Nanobody substitutions at the surface of KhpA

An arginine stands out from a strand of KhpA, an RNA-binding protein from Leptospiraceae, placing a positive charge among glutamates and hydrophobic side chains. That mixed surface is the site for the nanobody variants compared here. All structures and outcomes below come from computation, so treat them as plausible predictions that no experiment has checked.

Target sequence: MSRDEMPAELISPQGLISFVCQNLISKPESLKISEIPGSEETVIEIRVDSDDVGKIIGKNGSVARSIRTLVSAMGSRSGVNYVVEIVD

Starting nanobody: QVQLVESGGALVQPGGSLRLSCAASGRTSNIYSVRWYRQAPGKEREWVAYIRFSDGLTLYEDSVKGRFTISRDDARNTVYLQMNSLKPEDTAVYYCAAYERRRFRLKVYWGQGTQVTVSS

Backbone model:
């Protein structure tokens, strides 16, 4: 599959987050990702089943921090300041 | 730990105005942001307005931008939604949600909702 044929959700912050989270959680049907777009920043909210919150946070926040770093890098490339929030 | 009570919902005519209140009690010192959501009959709950407490940033859903204003009275532990130029499509139960800062995440607390009806 060439890069031009990849689904849009795989090349966006929501797509990246969905791909990562669905491979970590036990109830993928409960995953909800939403955006609050603004002029200064876009807030991305991640909601999962309460039993899965720890899985997307990781030990000492390691998974959450990695997600935030990757999304921040995507934002820098596209000129959007993303803030990722895990909502319980 | 955080309890929210919405008030101010009423029946109004199109073009009218209302101010909703969201009064917070309990452990309110770690509230990061407050948001208003609404849910019309048969529809999913949708985000309406957002205020971040650290810097006062406000954000609005496109259909309410310019008509609704979210604001905060820190002394009264209350967040307001001023709704002007109301339309029938604004009819919904309005909920406030307080987002408390936790390590690596936000904990959300919901009010019970207040009904807004815009009808002749």
């Amino acid at each position: 599959m060439s890069r031009d044929e990849m689904p849009a959700e795989l090349i966006s912050p929501q797509g990246l987050i969905s791909f990562v989270c669905q491979n970590l959680i036990s109830k993928p049907e409960s995953l909800k990702i939403s955006e609050i777009p603004g002029s200064e920043e876009t807030v991305i909210e991640i909601r999962v089943d309460s039993d899965d919150v720890g899985k997307i946070i990781g030990k000492n926040g390691s998974v959450a921090r990695s997600i935030r770093t990757l999304v921040s890098a995507m934002g820098s490339r596209s000129g959007v300041n993303y803030v990722v929030e895990i909502v319980d | 730990q955080v309890q929210l009570v919405e008030s101010g919902g009423a029946l109004v005519q199109p073009g009218g105005s209302l101010r909703l209140s969201c009064a917070a009690s309990g452990r309110t010192s770690n509230i990061y942001s407050v948001r208003w959501y609404r849910q019309a009959p048969g529809k999913e709950r949708e985000w309406v307005a957002y205020i971040r407490f650290s810097d006062g940033l406000t954000l609005y859903e496109d259909s309410v931008k310019g008509r609704f204003t979210i604001s905060r009275d820190d002394a009264r532990n209350t967040v307001y939604l001023q709704m002007n130029s109301l339309k029938p499509e604004d009819t919904a139960v309005y909920y406030c949600a307080a987002y408390e800062r936790r390590r690596f995440r936000l904990k959300v607390y919901w009010g019970q909702g207040t009904q807004v009806t815009v009808s002749s």

Numbering runs sequentially along each chain and follows no antibody scheme. Every substitution is in the binder, and each mutant is built from and compared with the incumbent, the best design so far.

Y99L/L106A, both in CDR3, weakens the modelled interaction. In the starting binder, Tyr99 hydrogen bonds to target Arg47 and rests against Val87, while Leu106 lies on target Glu85 and pairs its backbone with Ile86 and Asp88. The mutant cannot be placed reliably. Losing the hydroxyl or shrinking the leucine could each be responsible.

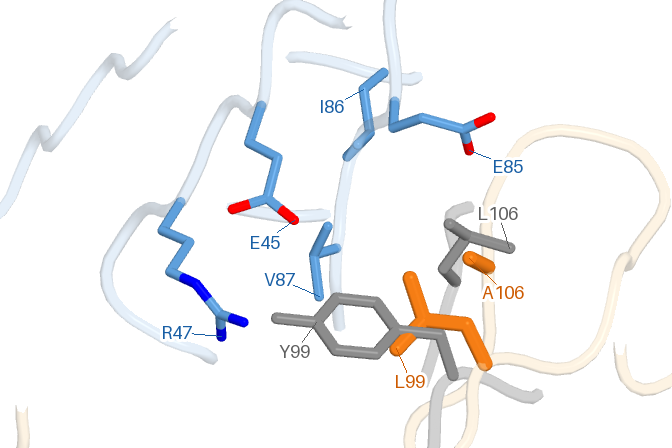
Y99L/L106A near target Arg47, Glu85, Ile86 and Val87, with old side chains gray, new ones orange and target residues blue. Dashes in these pictures mark polar contacts in a single prediction; the description keeps to bonds found in a majority of the models.

R35N, in CDR1, leaves the predicted interaction about the same. Binder Arg35 touches target Ile36 and forms a salt bridge with Glu45, but also sits near the positive Arg47. Asparagine makes no lasting contact, and the backbone hydrogen bond from binder Phe104 to target Arg68 disappears. Relief from repulsion may offset these losses. The starting design remains the incumbent.

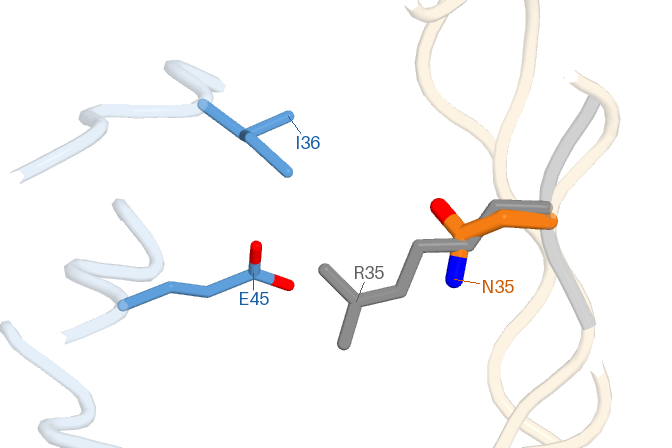
R35N beside target Ile36 and Glu45.

With R35F/V108R, the modelled interaction gets weaker. Phenylalanine cannot replace the salt bridge to target Glu45, and in CDR3 a long, charged side chain replaces the valine that rested on target Val87. No dependable bound arrangement emerges, and the two effects cannot be separated.

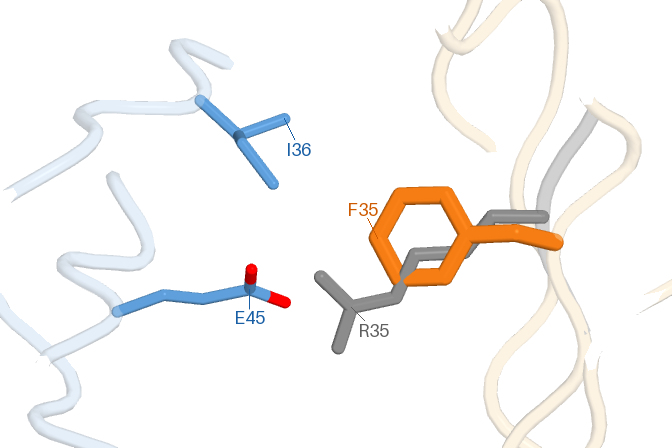
R35F with target Ile36 and Glu45.

F104I makes the computed interaction much weaker. Phe104, in the binder's CDR3, lies against Ile57 of a target helix and the loop residues Asn60 and Gly61, with its backbone bonded to target Arg68. The mutant's placement is uncertain, but a flat ring plausibly covers this patch better than a branched side chain, especially where glycine leaves backbone exposed.

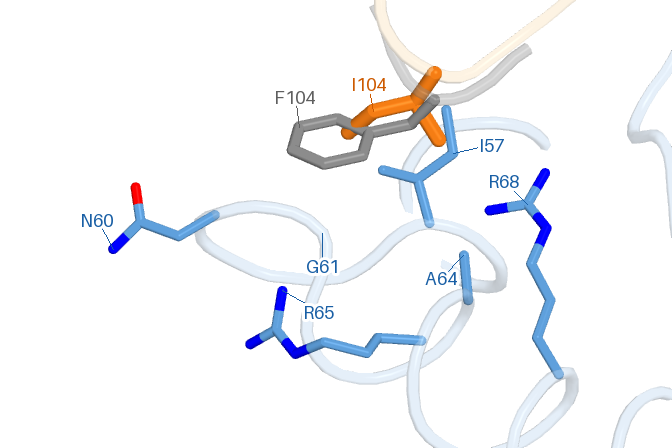
F104I among target Ile57, Asn60, Gly61 and Arg68.

V108I makes essentially no difference to predicted strength. Isoleucine sits on target Val87 just as valine does. Binder Tyr99 gains packing and a hydrogen bond with target Glu45, while binder Arg101 loses its salt bridge to target Glu85. Extra hydrophobic bulk seems to offer little here, and the substitution is not kept.

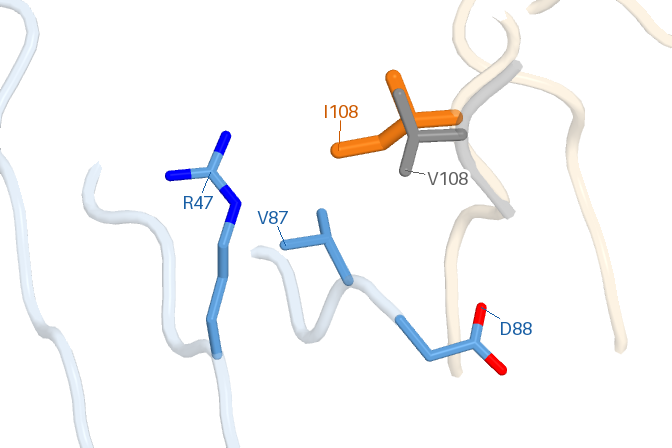
V108I near target Arg47, Val87 and Asp88.

R105G gives a weaker modelled interaction. Binder Arg105 extends from CDR3 across target Ile57 and Ile86 and pairs its charge with Asp88. Glycine removes that whole side chain and may also loosen the loop, although the mutant yields no trustworthy geometry to check this against.

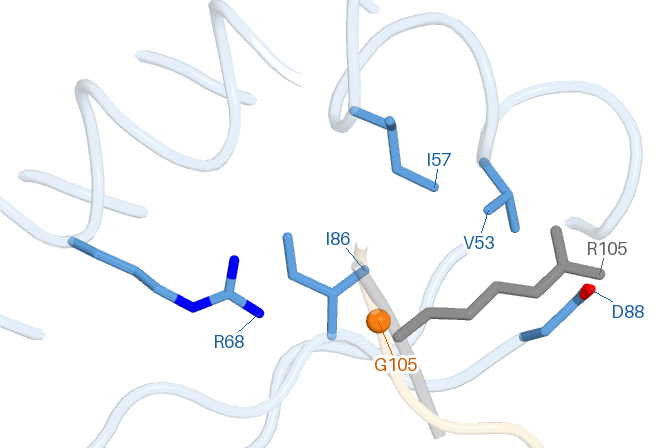
R105G with target Val53, Ile57, Ile86 and Asp88.

After R52M, in CDR2, the predicted interaction is far weaker. Binder Arg52 forms a salt bridge with Glu41 in a target loop. Methionine is long and flexible but neutral, so the missing charge is the likely problem. Where this mutant would sit is unresolved.

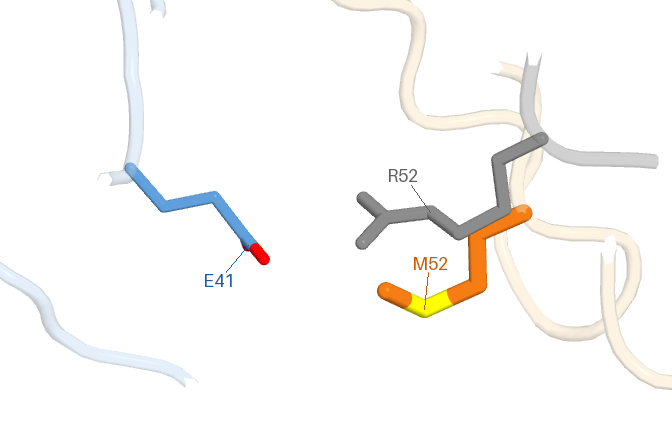
R52M beside target Glu41.

V108T makes the modelled interaction much stronger. Where valine simply leaned on target Val87, threonine touches and hydrogen bonds to target Arg47 and also bonds to the backbone of Asp88, including a main-chain pairing. Threonine has nearly the shape of valine, so its hydroxyl probably supplies what the larger isoleucine could not.

The binder's contacts shift elsewhere too. Arg35 leaves target Ile36 and Arg47 and gains a salt bridge to Glu85, which binder Arg101 gives up. Binder Tyr50 and Tyr99 gain hydrogen bonds to target Glu85 and Glu45, respectively. This mutant becomes the incumbent.

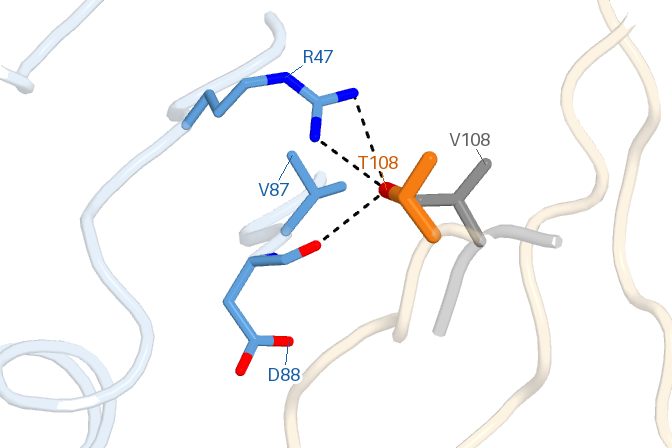
V108T near target Arg47, Val87 and Asp88.

R35N, now alongside Thr108, sharply weakens the computed interaction. In this background binder Arg35 bridges target Glu45 and Glu85, and asparagine holds neither. The hydrogen bonds from binder Tyr50 and Tyr99 to those glutamates also go, though binder Arg101 returns to Glu85. The same substitution was neutral earlier, which suggests that the arginine's value depends on being seated between the acids, clear of the target's own arginine.

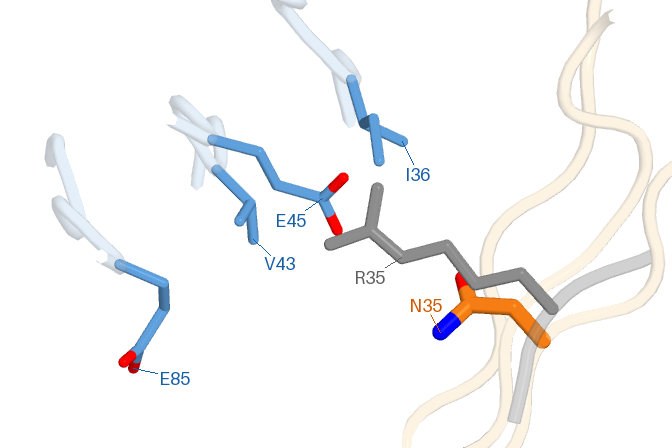
R35N among target Ile36, Val43, Glu45 and Glu85.

F104Q/R105I leaves the modelled interaction much weaker. Glutamine keeps the contact with target Ile57 but lets go of Asn60 and Gly61. Isoleucine still covers target Val53, Ile57 and Ile86, and touches Asp88 without the former salt bridge. Binder Tyr99 also loses target Glu45. Reduced coverage of the loop fits the F104I result, but either substitution could contribute.

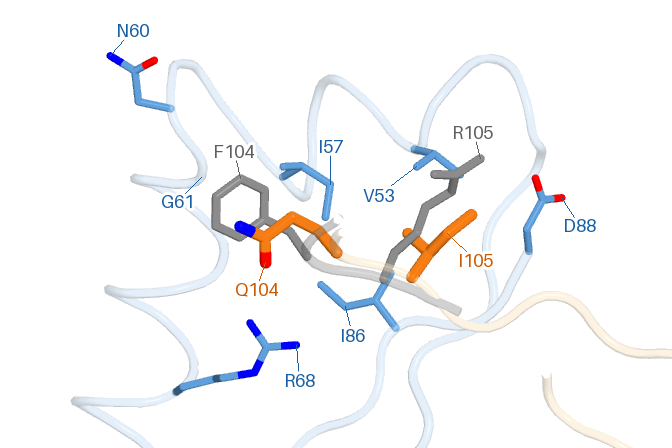
F104Q/R105I with target Val53, Ile57, Asn60, Gly61, Ile86 and Asp88.

With R105Y, the predicted interaction gets stronger. Tyrosine gives up the salt bridge to target Asp88 but lies against that residue and against Val53, Ile57 and Ile86. A broad ring may suit this largely hydrophobic patch better than arginine does. In the binder framework, Tyr37 gains a hydrogen bond to target Arg47 and Glu44 a salt bridge to target Lys32, while binder Leu59 reaches target Val43. Tyr105 joins Thr108 in the incumbent.

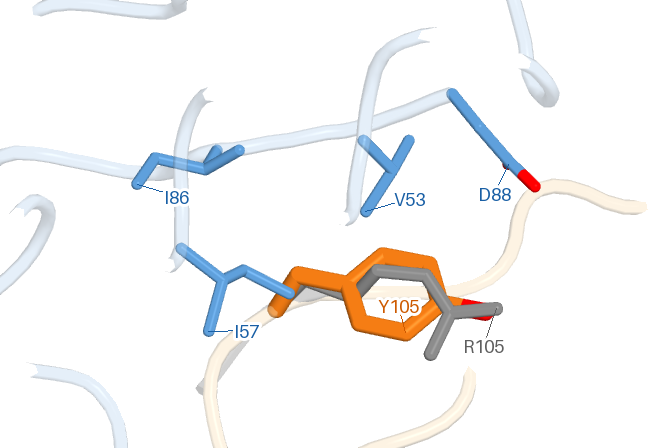
R105Y against target Val53, Ile57, Ile86 and Asp88.

R35L/L106I weakens the modelled interaction greatly. Binder Leu35 only grazes target Ile36 and Glu45, so the salt bridges to Glu45 and Glu85 are gone, as is the hydrogen bond from binder Tyr50 to Glu85. Binder Ile106 preserves leucine's packing on target Glu85 and Val87 and its backbone pairing with Ile86 and Asp88. The contacts point toward position 35, although L106I is never tested alone.

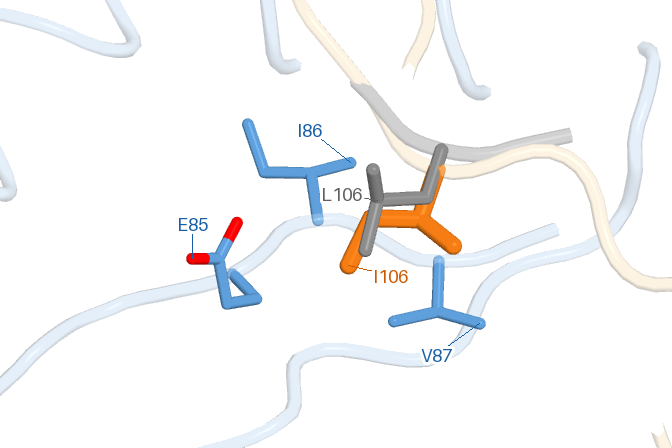
L106I beside target Glu85, Ile86 and Val87.

Y99L/T108V brings a large drop in predicted strength. Leucine loses the tyrosine's hydrogen bond to target Arg47 and merely brushes Glu85 and Val87. Valine returns to target Val87, abandoning threonine's bonds to Arg47 and Asp88. Binder Tyr37 releases Arg47 as well, so the pair appears to strip that target arginine of its polar partners.

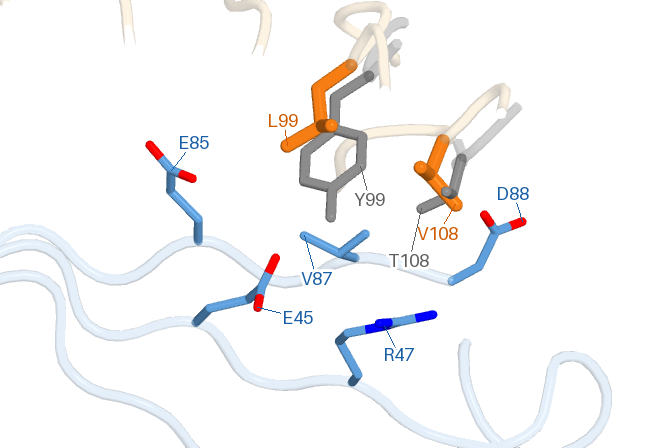
Y99L/T108V among target Glu45, Arg47, Glu85, Val87 and Asp88.

For Y50P/Y105R, the computed interaction is far weaker. Binder Tyr50, in CDR2, touches and hydrogen bonds to target Glu85, whereas proline makes no persistent contact and could distort the backbone. Binder Arg105 restores the salt bridge to target Asp88, but the bond from binder Tyr37 to target Arg47 is lost. Arginine already ranks below tyrosine here, so the proline's share is unclear.

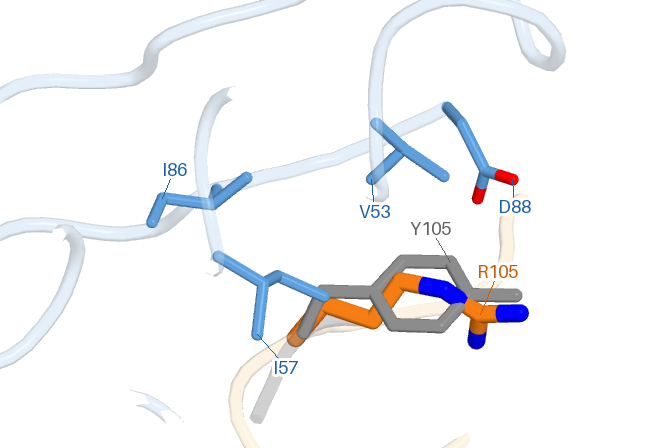
Y105R against target Val53, Ile57, Ile86 and Asp88.

Y105I on its own makes the modelled interaction much weaker. Isoleucine meets the same target residues as tyrosine, namely Val53, Ile57, Ile86 and Asp88, so the local contacts do not explain the gap. Farther away, binder Tyr37, Glu44 and Leu59 lose the contacts that arrived with tyrosine. Perhaps the ring helps set the angle of the whole nanobody.

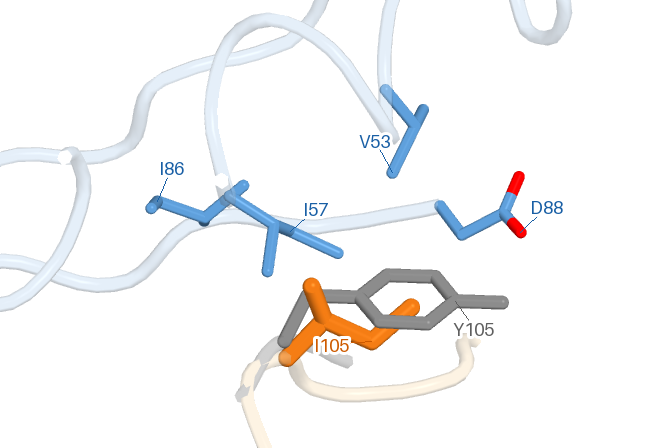
Y105I with target Val53, Ile57, Ile86 and Asp88.

R101P/R103E strengthens the predicted interaction. Neither CDR3 position contacts the target consistently, before or after. What changes is in the binder framework, where Tyr37 settles against target Glu45 and the backbone of binder Arg45 hydrogen bonds to target Lys32. Proline might stiffen the loop, or reduced positive charge might help, but the contacts establish neither idea. Both substitutions pass into the incumbent.

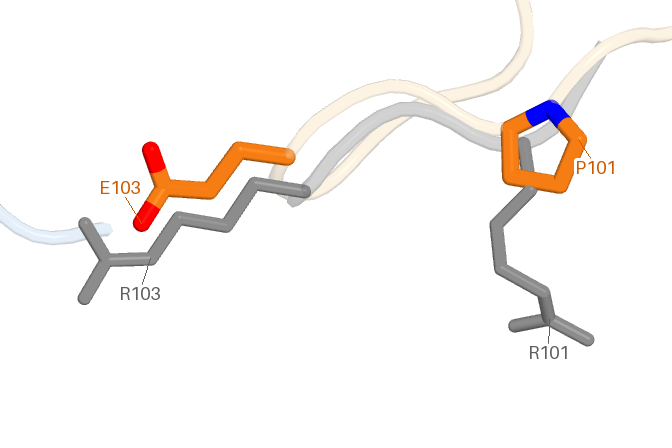
R101P/R103E, with no target residue near enough to be drawn.

With L57H, in CDR2, the modelled interaction gets weaker. Binder Leu57 rests against target Glu41, the partner of binder Arg52, and histidine finds no stable contact. Binder Tyr32 loses a hydrogen bond to target Glu85, and the framework contacts just gained disappear. Leucine may fit the glutamate's carbon stem better than a polar ring does.

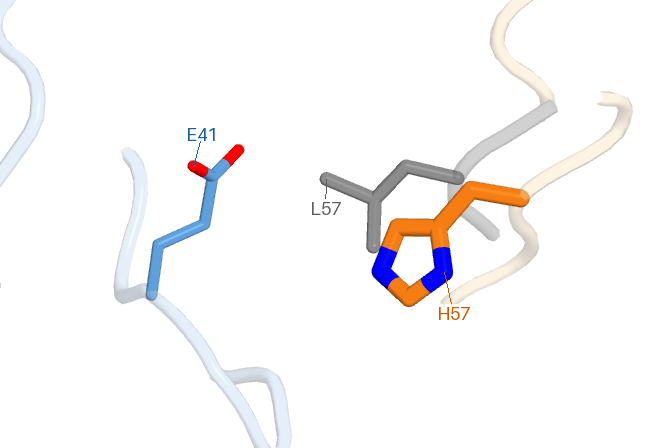
L57H beside target Glu41.

L59T lowers the predicted strength. Binder Leu59, also in CDR2, covers target Ile36 and Val43, and threonine trades this for a hydrogen bond to the backbone of target Pro37. Other binder residues move onto Ile36 and Pro37, but the same outlying contacts are lost as with L57H. The new bond apparently does not repay the lost hydrophobic fit.

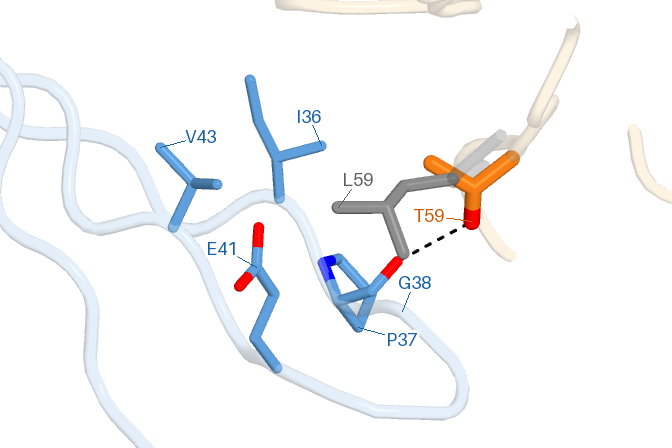
L59T among target Ile36, Pro37, Gly38 and Val43.

R52S leaves the computed interaction far weaker. Serine is short and neutral, and nothing takes the place of the salt bridge to target Glu41. Binder Tyr32, Tyr37 and Tyr50 also lose contacts with target Glu85, Glu45 and Val43, respectively. Together with the methionine result, this suggests that the position needs a positive charge with enough reach.

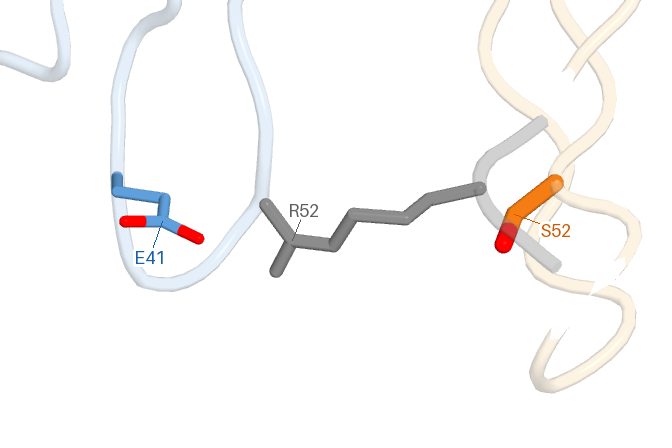
R52S beside target Glu41.

The best design overall carries R101P/R103E/R105Y/V108T. Its modelled interaction is much stronger than that of the start, and its interface is predicted with confidence.

Final nanobody: QVQLVESGGALVQPGGSLRLSCAASGRTSNIYSVRWYRQAPGKEREWVAYIRFSDGLTLYEDSVKGRFTISRDDARNTVYLQMNSLKPEDTAVYYCAAYEPREFYLKTYWGQGTQVTVSS

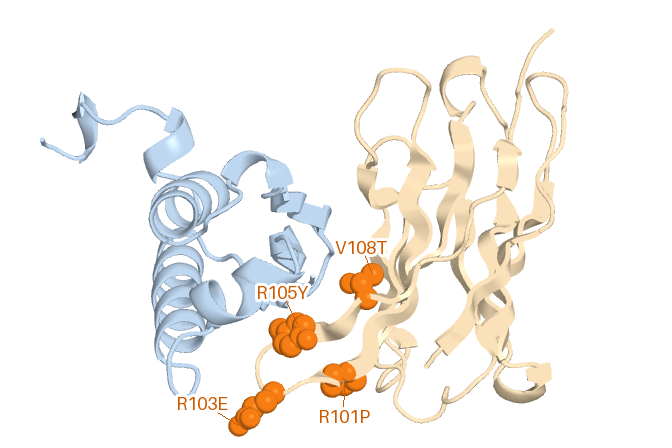
The final complex, with the target pale blue, the binder pale orange and side chains that differ from the start as orange spheres.

For this target, the predictions favor a binder that gives the exposed charges specific partners. Target Arg47 is met by hydroxyl-bearing side chains at binder positions 37, 99 and 108. Threonine at 108 has the clearest support, since it also engages target Asp88 and far outranks valine, which isoleucine only matches. The target's glutamates call for arginines, at binder position 52 for Glu41 and at 35 for Glu45 and Glu85, with binder Tyr32 and Tyr50 adding hydrogen bonds to Glu85.

The less polar patches are predicted to prefer particular shapes. In the binder's CDR3, that means aromatic rings, Phe104 over target Ile57, Asn60 and Gly61 and Tyr105 over target Val53, Ile57 and Ile86, followed by a backbone at 106 that pairs with the target strand. In CDR2, it means leucines at 57 and 59, against target Glu41 and the Ile36 and Val43 patch, respectively. Binder Pro101 and Glu103 are favored as a pair, apparently through an indirect effect.

The predictions argue against neutralizing binder Arg52, removing Arg35 once it spans the glutamates, replacing either of the rings at 104 and 105 with isoleucine, or making the CDR2 leucines polar. They favor hydrophobic bulk where it fits the target's surface, and hydrogen-bonding groups around target Arg47.